# Mutations in a nanobody directed at a bacterial response regulatory domain-containing protein

Target, a bacterial response regulatory domain-containing protein: METSPKSILIIDDEEAIVLLLTTIFGLYGYTSHSCTQPLHAFRMAEELKPDLIILDIAMPEKDGYEICVELKASPSTRNIPIIMLTALALNQDRRKGLEAGADGFVFKPFDPQVVMAEIGRLLS

Starting nanobody, numbered sequentially along the chain: EVQLVESGGGLVQAGGSLRLSCVASGIIVGKRLLAWYRQPPGNERDWVATIFGDIIMYADSVKGRFTVSRDNAKNTLYLQMNSLEPEDTATYYCWDLKGDIWGQGTLVTVSS

Modelled complex:
Amino acid sequence: METSPKSILIIDDEEAIVLLLTTIFGLYGYTSHSCTQPLHAFRMAEELKPDLIILDIAMPEKDGYEICVELKASPSTRNIPIIMLTALALNQDRRKGLEAGADGFVFKPFDPQVVMAEIGRLLS
Amino acid sequence: EVQLVESGGGLVQAGGSLRLSCVASGIIVGKRLLAWYRQPPGNERDWVATIFGDIIMYADSVKGRFTVSRDNAKNTLYLQMNSLEPEDTATYYCWDLKGDIWGQGTLVTVSS
Repeated sequence: METSPKSILIIDDEEAIVLLLTTIFGLYGYTSHSCTQPLHAFRMAEELKPDLIILDIAMPEKDGYEICVELKASPSTRNIPIIMLTALALNQDRRKGLEAGADGFVFKPFDPQVVMAEIGRLLS
Repeated sequence: EVQLVESGGGLVQAGGSLRLSCVASGIIVGKRLLAWYRQPPGNERDWVATIFGDIIMYADSVKGRFTVSRDNAKNTLYLQMNSLEPEDTATYYCWDLKGDIWGQGTLVTVSS
């Protein structure tokens, strides 16, 4: 049995979303880290080496598609599963996320059961 | 033992209002992540709203019409439903995330 809990990095500039996700993940026994500054996201992922990343799409300065492409291009981070959070429920946003290498999707506002099911699928 | 009991459902005309209650035992409502879900007849259960502390999040289909609140003295969660539409017809459930416990549900029927 592994001696440390799995870790999740949350990349989202909305502090209320970060707090809610941190609370949900903590109740399921995960360790959470947050990045509210999208320009720092790649470096944090490299340093933390989380088991999974939750990545918001619509952020100022650098969108989640750009960050996803960077994470999937780097050998140090390309194997980390990425779930995209999207406020736009259009099929084209899903297609763009898949092209950027996303491993899963959750729409905002999110159903907690959908979030936990997607995490369970990717961390199995 | 955790139990959740919903009440307050009934028949209402479109445009009307209802307030649903979810009385909890075995937990403290103010210290739990709780949610409202609904199941329309013949369909899958749909998420309605989530509350944890002061954070409340609503599904887009109910935003602006439904309000979640709680009364800590009565250990009760509420769902105030305004401007009801026939599409809101469903059995409404409350859910405790940590215990994965559902109530038995309360039926809301909205007629046109």

All structures and binding effects reported here came from structure prediction, not laboratory tests.

## M57R and W95R

For M57R with W95R, the predicted verdict was a large loss against the starting design. Binder Met57 (CDR2) had rested on target Leu20, Pro109 and Phe110, and Trp95 (CDR3) on target Gln113. The mutant could not be placed reliably, perhaps because two positive charges replaced hydrophobic packing groups.

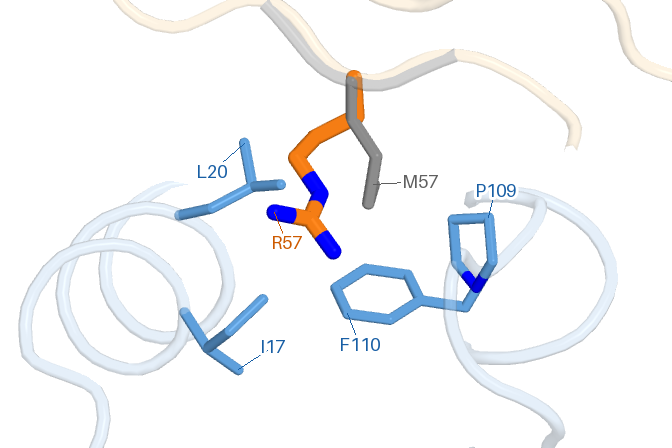
M57R overlaid on the earlier pose near target Ile17, Leu20, Pro109 and Phe110, with old side chains gray, new ones orange and target residues blue. Throughout, dashed lines are the polar contacts of just the one model drawn; the text counts only contacts that most of the models share.

## Y58H and D100E

The binder with Y58H and D100E was predicted to be much weaker than the incumbent. Tyr58 (CDR2) had only grazed target Pro109, and Asp100 (CDR3) had made no consistent contact. These marginal roles did not explain why the binding mode became uncertain.

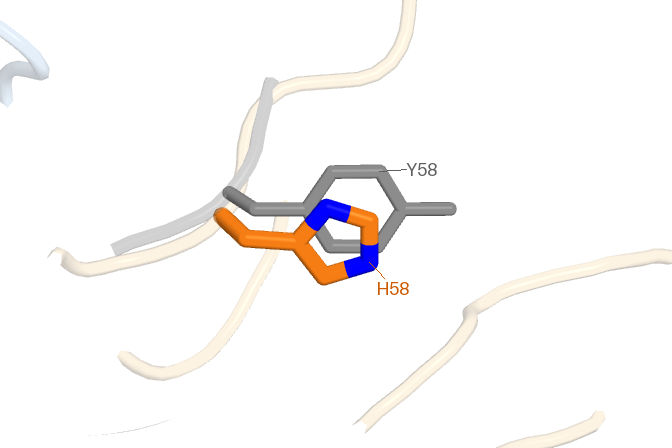
Y58H, with no target residue close enough to draw.

## F52S and I55L

F52S with I55L was expected to weaken the complex greatly. In CDR2, Phe52 had covered target Thr23 and Ile55 had met target Leu19. No dependable pose remained. Losing the ring and shifting a side-chain branch may have spoiled the fit against this helix.

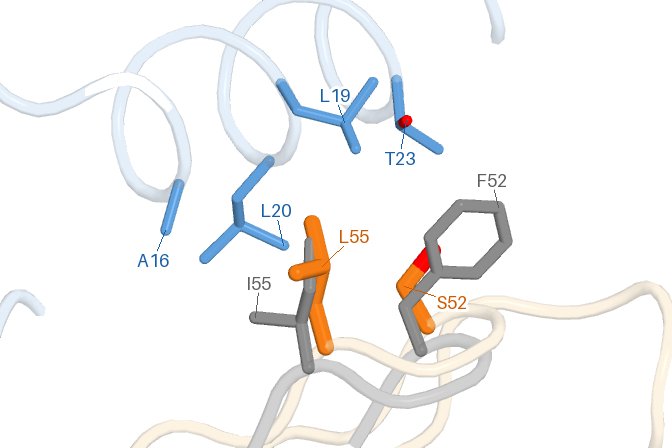
F52S and I55L near target Ala16, Leu19, Leu20 and Thr23.

## L33A, A59V and L97I

L33A, A59V and L97I together gave a large predicted loss. Leu33 (CDR1) had lain against target Leu20 and Ile24, Leu97 (CDR3) against target Ile24, Leu27 and Tyr28, and Ala59 (CDR2) at the fringe of target Pro109. Shortening one leucine and reshaping the other plausibly disturbed this hydrophobic cluster, and the pose was unresolved.

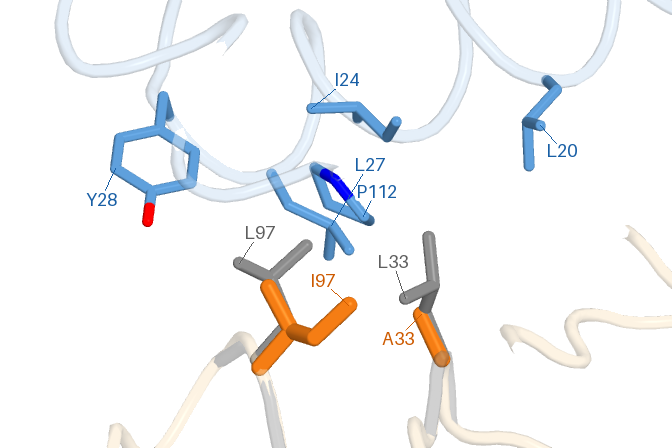
L33A and L97I overlaid on the earlier pose near target Leu20, Ile24, Leu27 and Tyr28.

## L33F, M57L and Y58L

The mutant carrying L33F, M57L and Y58L was modelled as a far weaker binder, with no trustworthy placement. All three side chains stayed hydrophobic, so altered shape near target Leu20, Ile24 and Pro109 was a likelier cause than altered polarity.

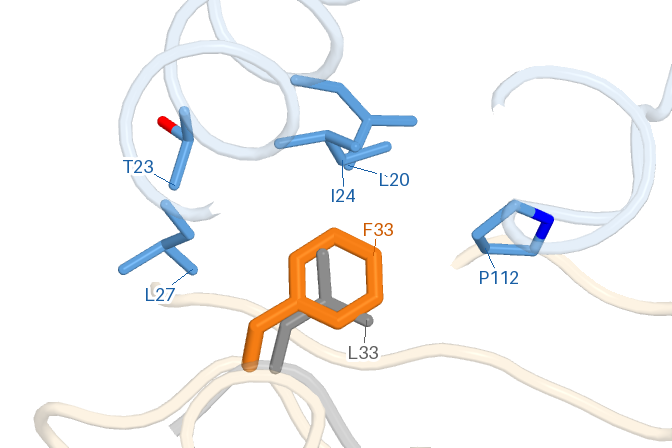
L33F near target Leu20, Thr23, Ile24 and Leu27.

## L33V, T50Y and Y58F

L33V, T50Y and Y58F were expected to destabilize the complex severely, and no reliable pose emerged. Thr50 (CDR2) had just reached target Pro112, where a tyrosine ring may have lacked room. Its effect could not be separated from shortening Leu33 or removing the Tyr58 hydroxyl.

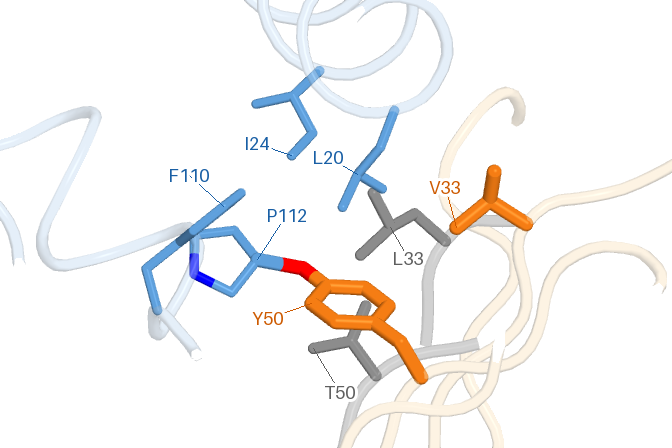
T50Y and L33V near target Leu20, Ile24, Phe110 and Pro112.

## D54E and K98G

For D54E with K98G, the computed verdict was a gain, and this mutant became the incumbent. Position 54 (CDR2) formed no lasting contact as either acid. Lys98 (CDR3) had leaned on target Leu27, which Gly98 only brushed. The contacts did not account for the gain, although glycine may have relaxed the loop or spared a nonpolar surface a nearby charge.

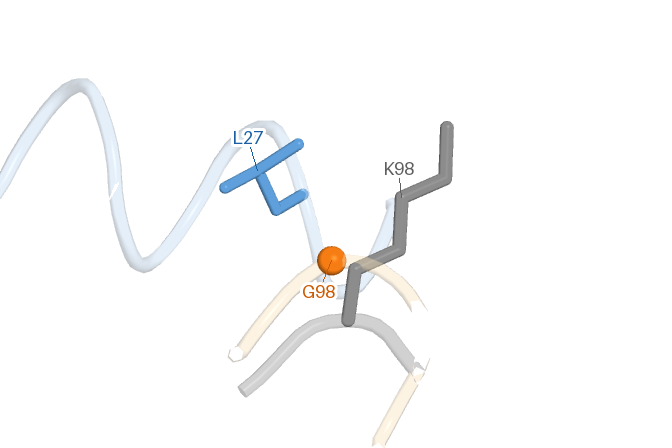
K98G beside target Leu27.

## M57Q and Y58W

The binder with M57Q and Y58W was predicted to be stronger than the incumbent and replaced it. Gln57 kept methionine's contact with target Leu20 but gave up Pro109 and Phe110, while Trp58, like tyrosine, skimmed target Pro109. Binder Leu97 gained target Pro112, and framework Asp60 lost target Pro109. This suggested a small reseating of the nanobody, attributable to neither mutation alone.

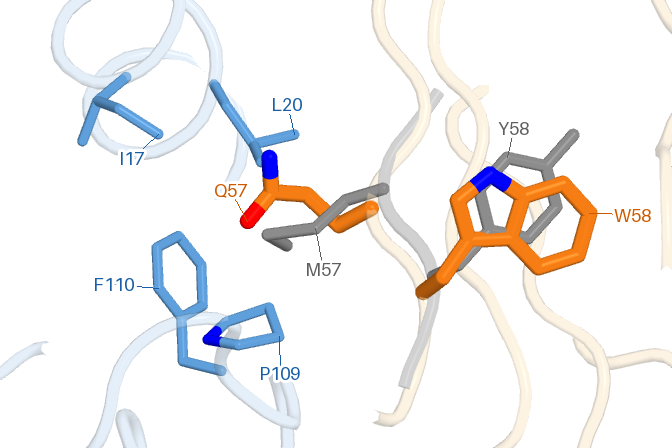
M57Q and Y58W near target Ile17, Leu20, Pro109 and Phe110.

## T50Y, F52I and L97F

T50Y, F52I and L97F were expected to weaken the complex sharply, leaving its geometry uncertain. Thr50 had lightly touched target Leu20 and Pro112, Phe52 had covered target Thr23, and Leu97 had sat among target Ile24, Leu27, Tyr28 and Pro112. Two new rings flanking Pro112 may have overcrowded the interface.

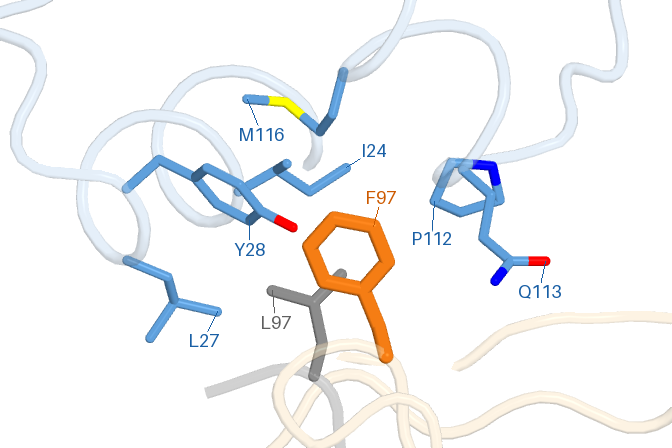
L97F near target Ile24, Leu27, Tyr28 and Pro112.

## F52S and W58Y

F52S with W58Y produced a predicted loss. Ser52 barely reached target Leu20 and Thr23, and binder Leu33 lost its hold on target Leu20. Tyr58 stayed marginal at target Pro109. New contacts from binder Thr50 to target Pro112 and binder Asp60 to target Pro109 did not compensate. Serine probably covered too little of the helix, though W58Y may also have contributed.

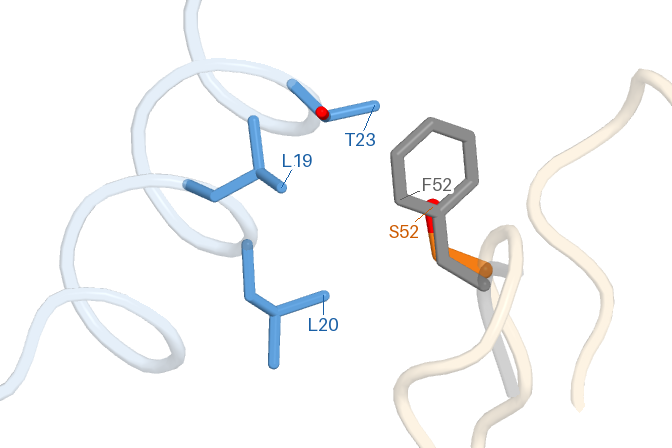
F52S near target Leu19, Leu20 and Thr23.

## Q57A and W58Y

The binder with Q57A and W58Y was predicted to be much weaker than the incumbent and had no credible pose. The preceding mutant shared W58Y but lost less, suggesting that truncating Gln57 cost more than truncating Phe52. Alanine was probably too short to reach target Leu20.

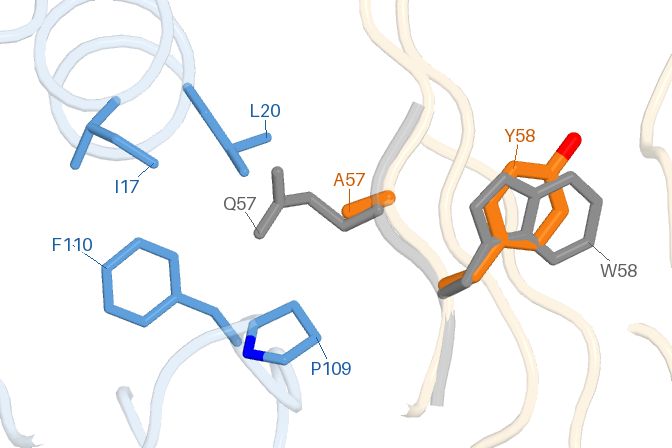
Q57A and W58Y near target Ile17, Leu20, Pro109 and Phe110.

## L33F and G98E

L33F with G98E was expected to weaken the complex substantially. Phe33 retained target Leu20 and Ile24 and added Thr23 and Pro112, while Glu98 lay against target Leu27. Broader contact was therefore no guarantee of a better fit. The ring may have been too bulky, or the carboxylate poorly suited to a leucine neighbor.

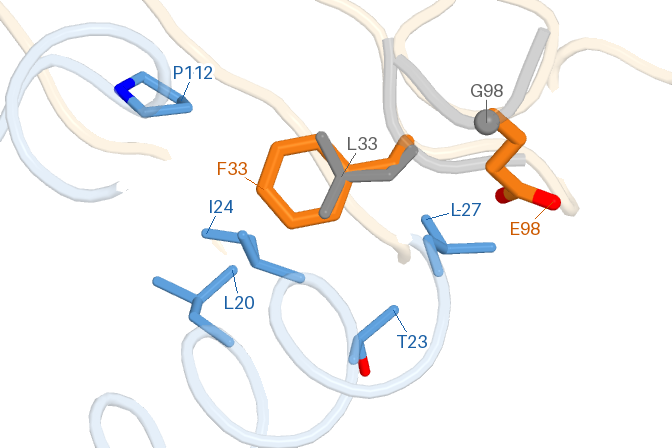
L33F and G98E near target Leu20, Thr23, Ile24, Leu27 and Pro112.

## L33N and F52Q

For L33N with F52Q, the modelled verdict was a large loss, without a settled pose. Polar amides replaced the hydrophobic groups that had covered target Leu20, Thr23 and Ile24. This mostly nonpolar surface presumably offered few hydrogen bonds to repay the cost of shedding water.

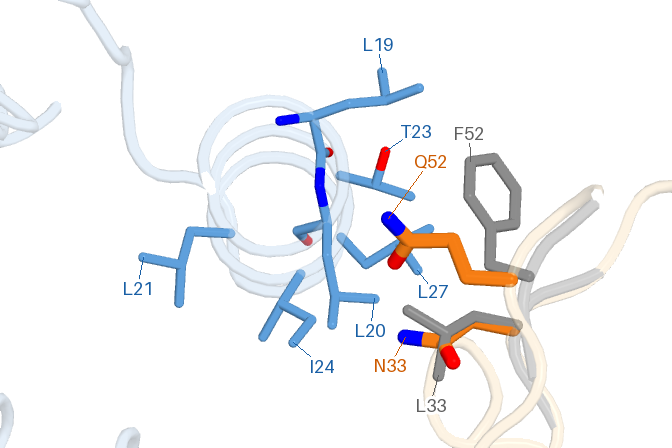
L33N and F52Q overlaid on the earlier pose near target Leu20, Thr23 and Ile24.

## L33N and F52D

The mutant carrying L33N and F52D was predicted to bind far more weakly than the incumbent and could not be positioned reliably. A charge facing target Thr23 probably suited the helix no better than an amide, although the shared L33N could have explained both results.

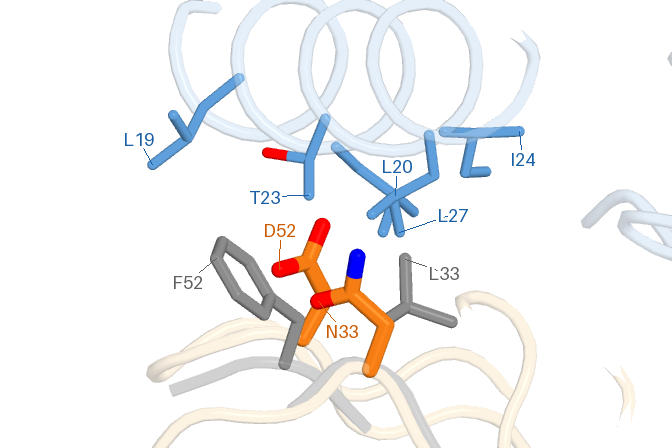
L33N and F52D overlaid on the earlier pose near target Leu20, Thr23, Ile24 and Leu27.

## L97Y and G98L

L97Y with G98L was expected to weaken the complex greatly, and its binding mode was unclear. Both mutations enlarged CDR3 where it met target Leu27. Tyrosine may not have fitted the leucine's site beside target Ile24, Tyr28 and Pro112, and replacing glycine may have stiffened the loop.

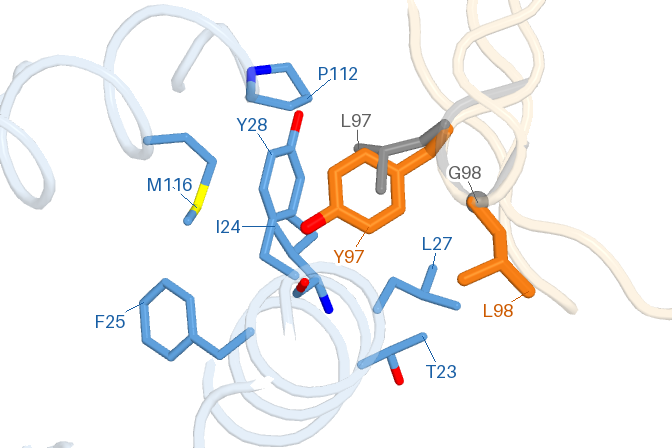
L97Y and G98L overlaid on the earlier pose near target Ile24, Leu27, Tyr28 and Pro112.

## L33G and G98K

L33G with G98K gave a large computed loss and no dependable placement. Lys98 had been compatible with a defined pose in the starting design, so suspicion fell mainly on Gly33, which left no side chain to cover target Leu20 and Ile24.

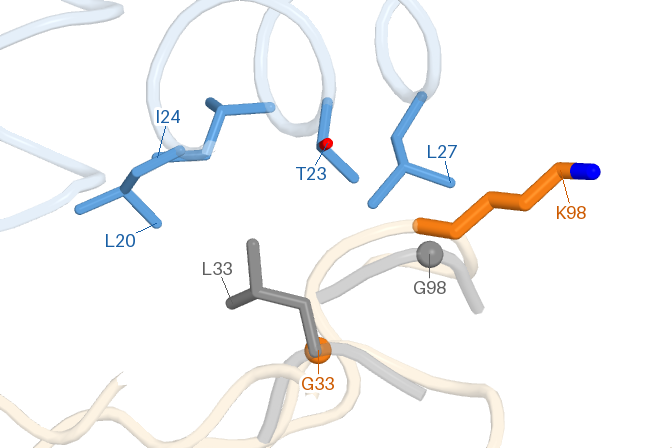
L33G and G98K near target Leu20, Thr23, Ile24 and Leu27.

## R32N, L33V and F52L

The binder with R32N, L33V and F52L was predicted to be stronger than the incumbent, and all three mutations were kept. Position 32 (CDR1) made no persistent contact before or after. Val33 kept target Ile24 and exchanged Leu20 for Leu27, while Leu52 held target Thr23 and took up Leu20. Binder Asp60 regained target Pro109. The two aliphatic residues appeared complementary, with Leu52 covering what Val33 had vacated. L33V had earlier lost with different partners, so its value probably depended on context.

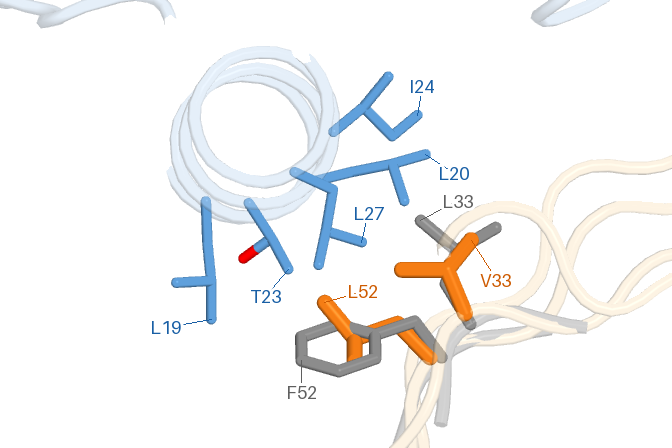
L33V and F52L near target Leu19, Leu20, Thr23, Ile24 and Leu27.

## The resulting design and the target's preferences

The best design carried R32N, L33V, F52L, D54E, M57Q, Y58W and K98G. It was predicted to bind far better than the starting nanobody, through a confidently modelled interface.

Final sequence: EVQLVESGGGLVQAGGSLRLSCVASGIIVGKNVLAWYRQPPGNERDWVATILGEIIQWADSVKGRFTVSRDNAKNTLYLQMNSLEPEDTATYYCWDLGGDIWGQGTLVTVSS

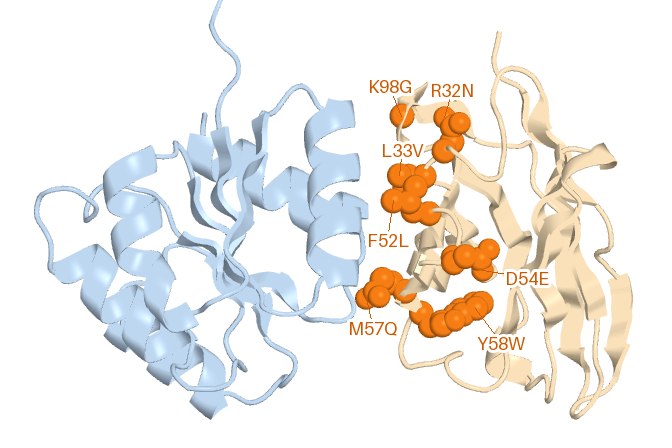
The final complex, with the target pale blue, the binder pale orange and mutated side chains shown as orange spheres.

The predictions favored medium-sized aliphatic side chains against the target's hydrophobic helix. Binder Val33 met target Ile24 and Leu27, Leu52 met Leu20 and Thr23, and Ile55 met Ala16 and Leu19. Binder Leu97 bridged target Ile24, Leu27, Tyr28 and Pro112. At binder position 57, a long, uncharged, flexible side chain reaching target Leu20 was favored, with tryptophan at 58 and glycine at 98 nearby on the rim.

Binder aromatics held the target's 109–113 segment. Framework Trp47 spanned Pro109 to Pro112, framework Tyr37 hydrogen-bonded to Asp111 and contacted Gln113, and Trp95 also lay against Gln113. Binder Asp60 added a contact with target Pro109. Tyr37 and Trp47 were never mutated, so their importance was inferred from the structures alone.

The predictions disfavored mutants with rings at binder positions 33, 50 or 97, very small or polar residues at 33 or 52, alanine or arginine at 57, or arginine at 95. Even conservative exchanges such as I55L and L97I appeared in losing combinations. Because every mutant carried several mutations, these preferences were best supported as combinations in which neighboring side chains covered the helix without gaps or crowding.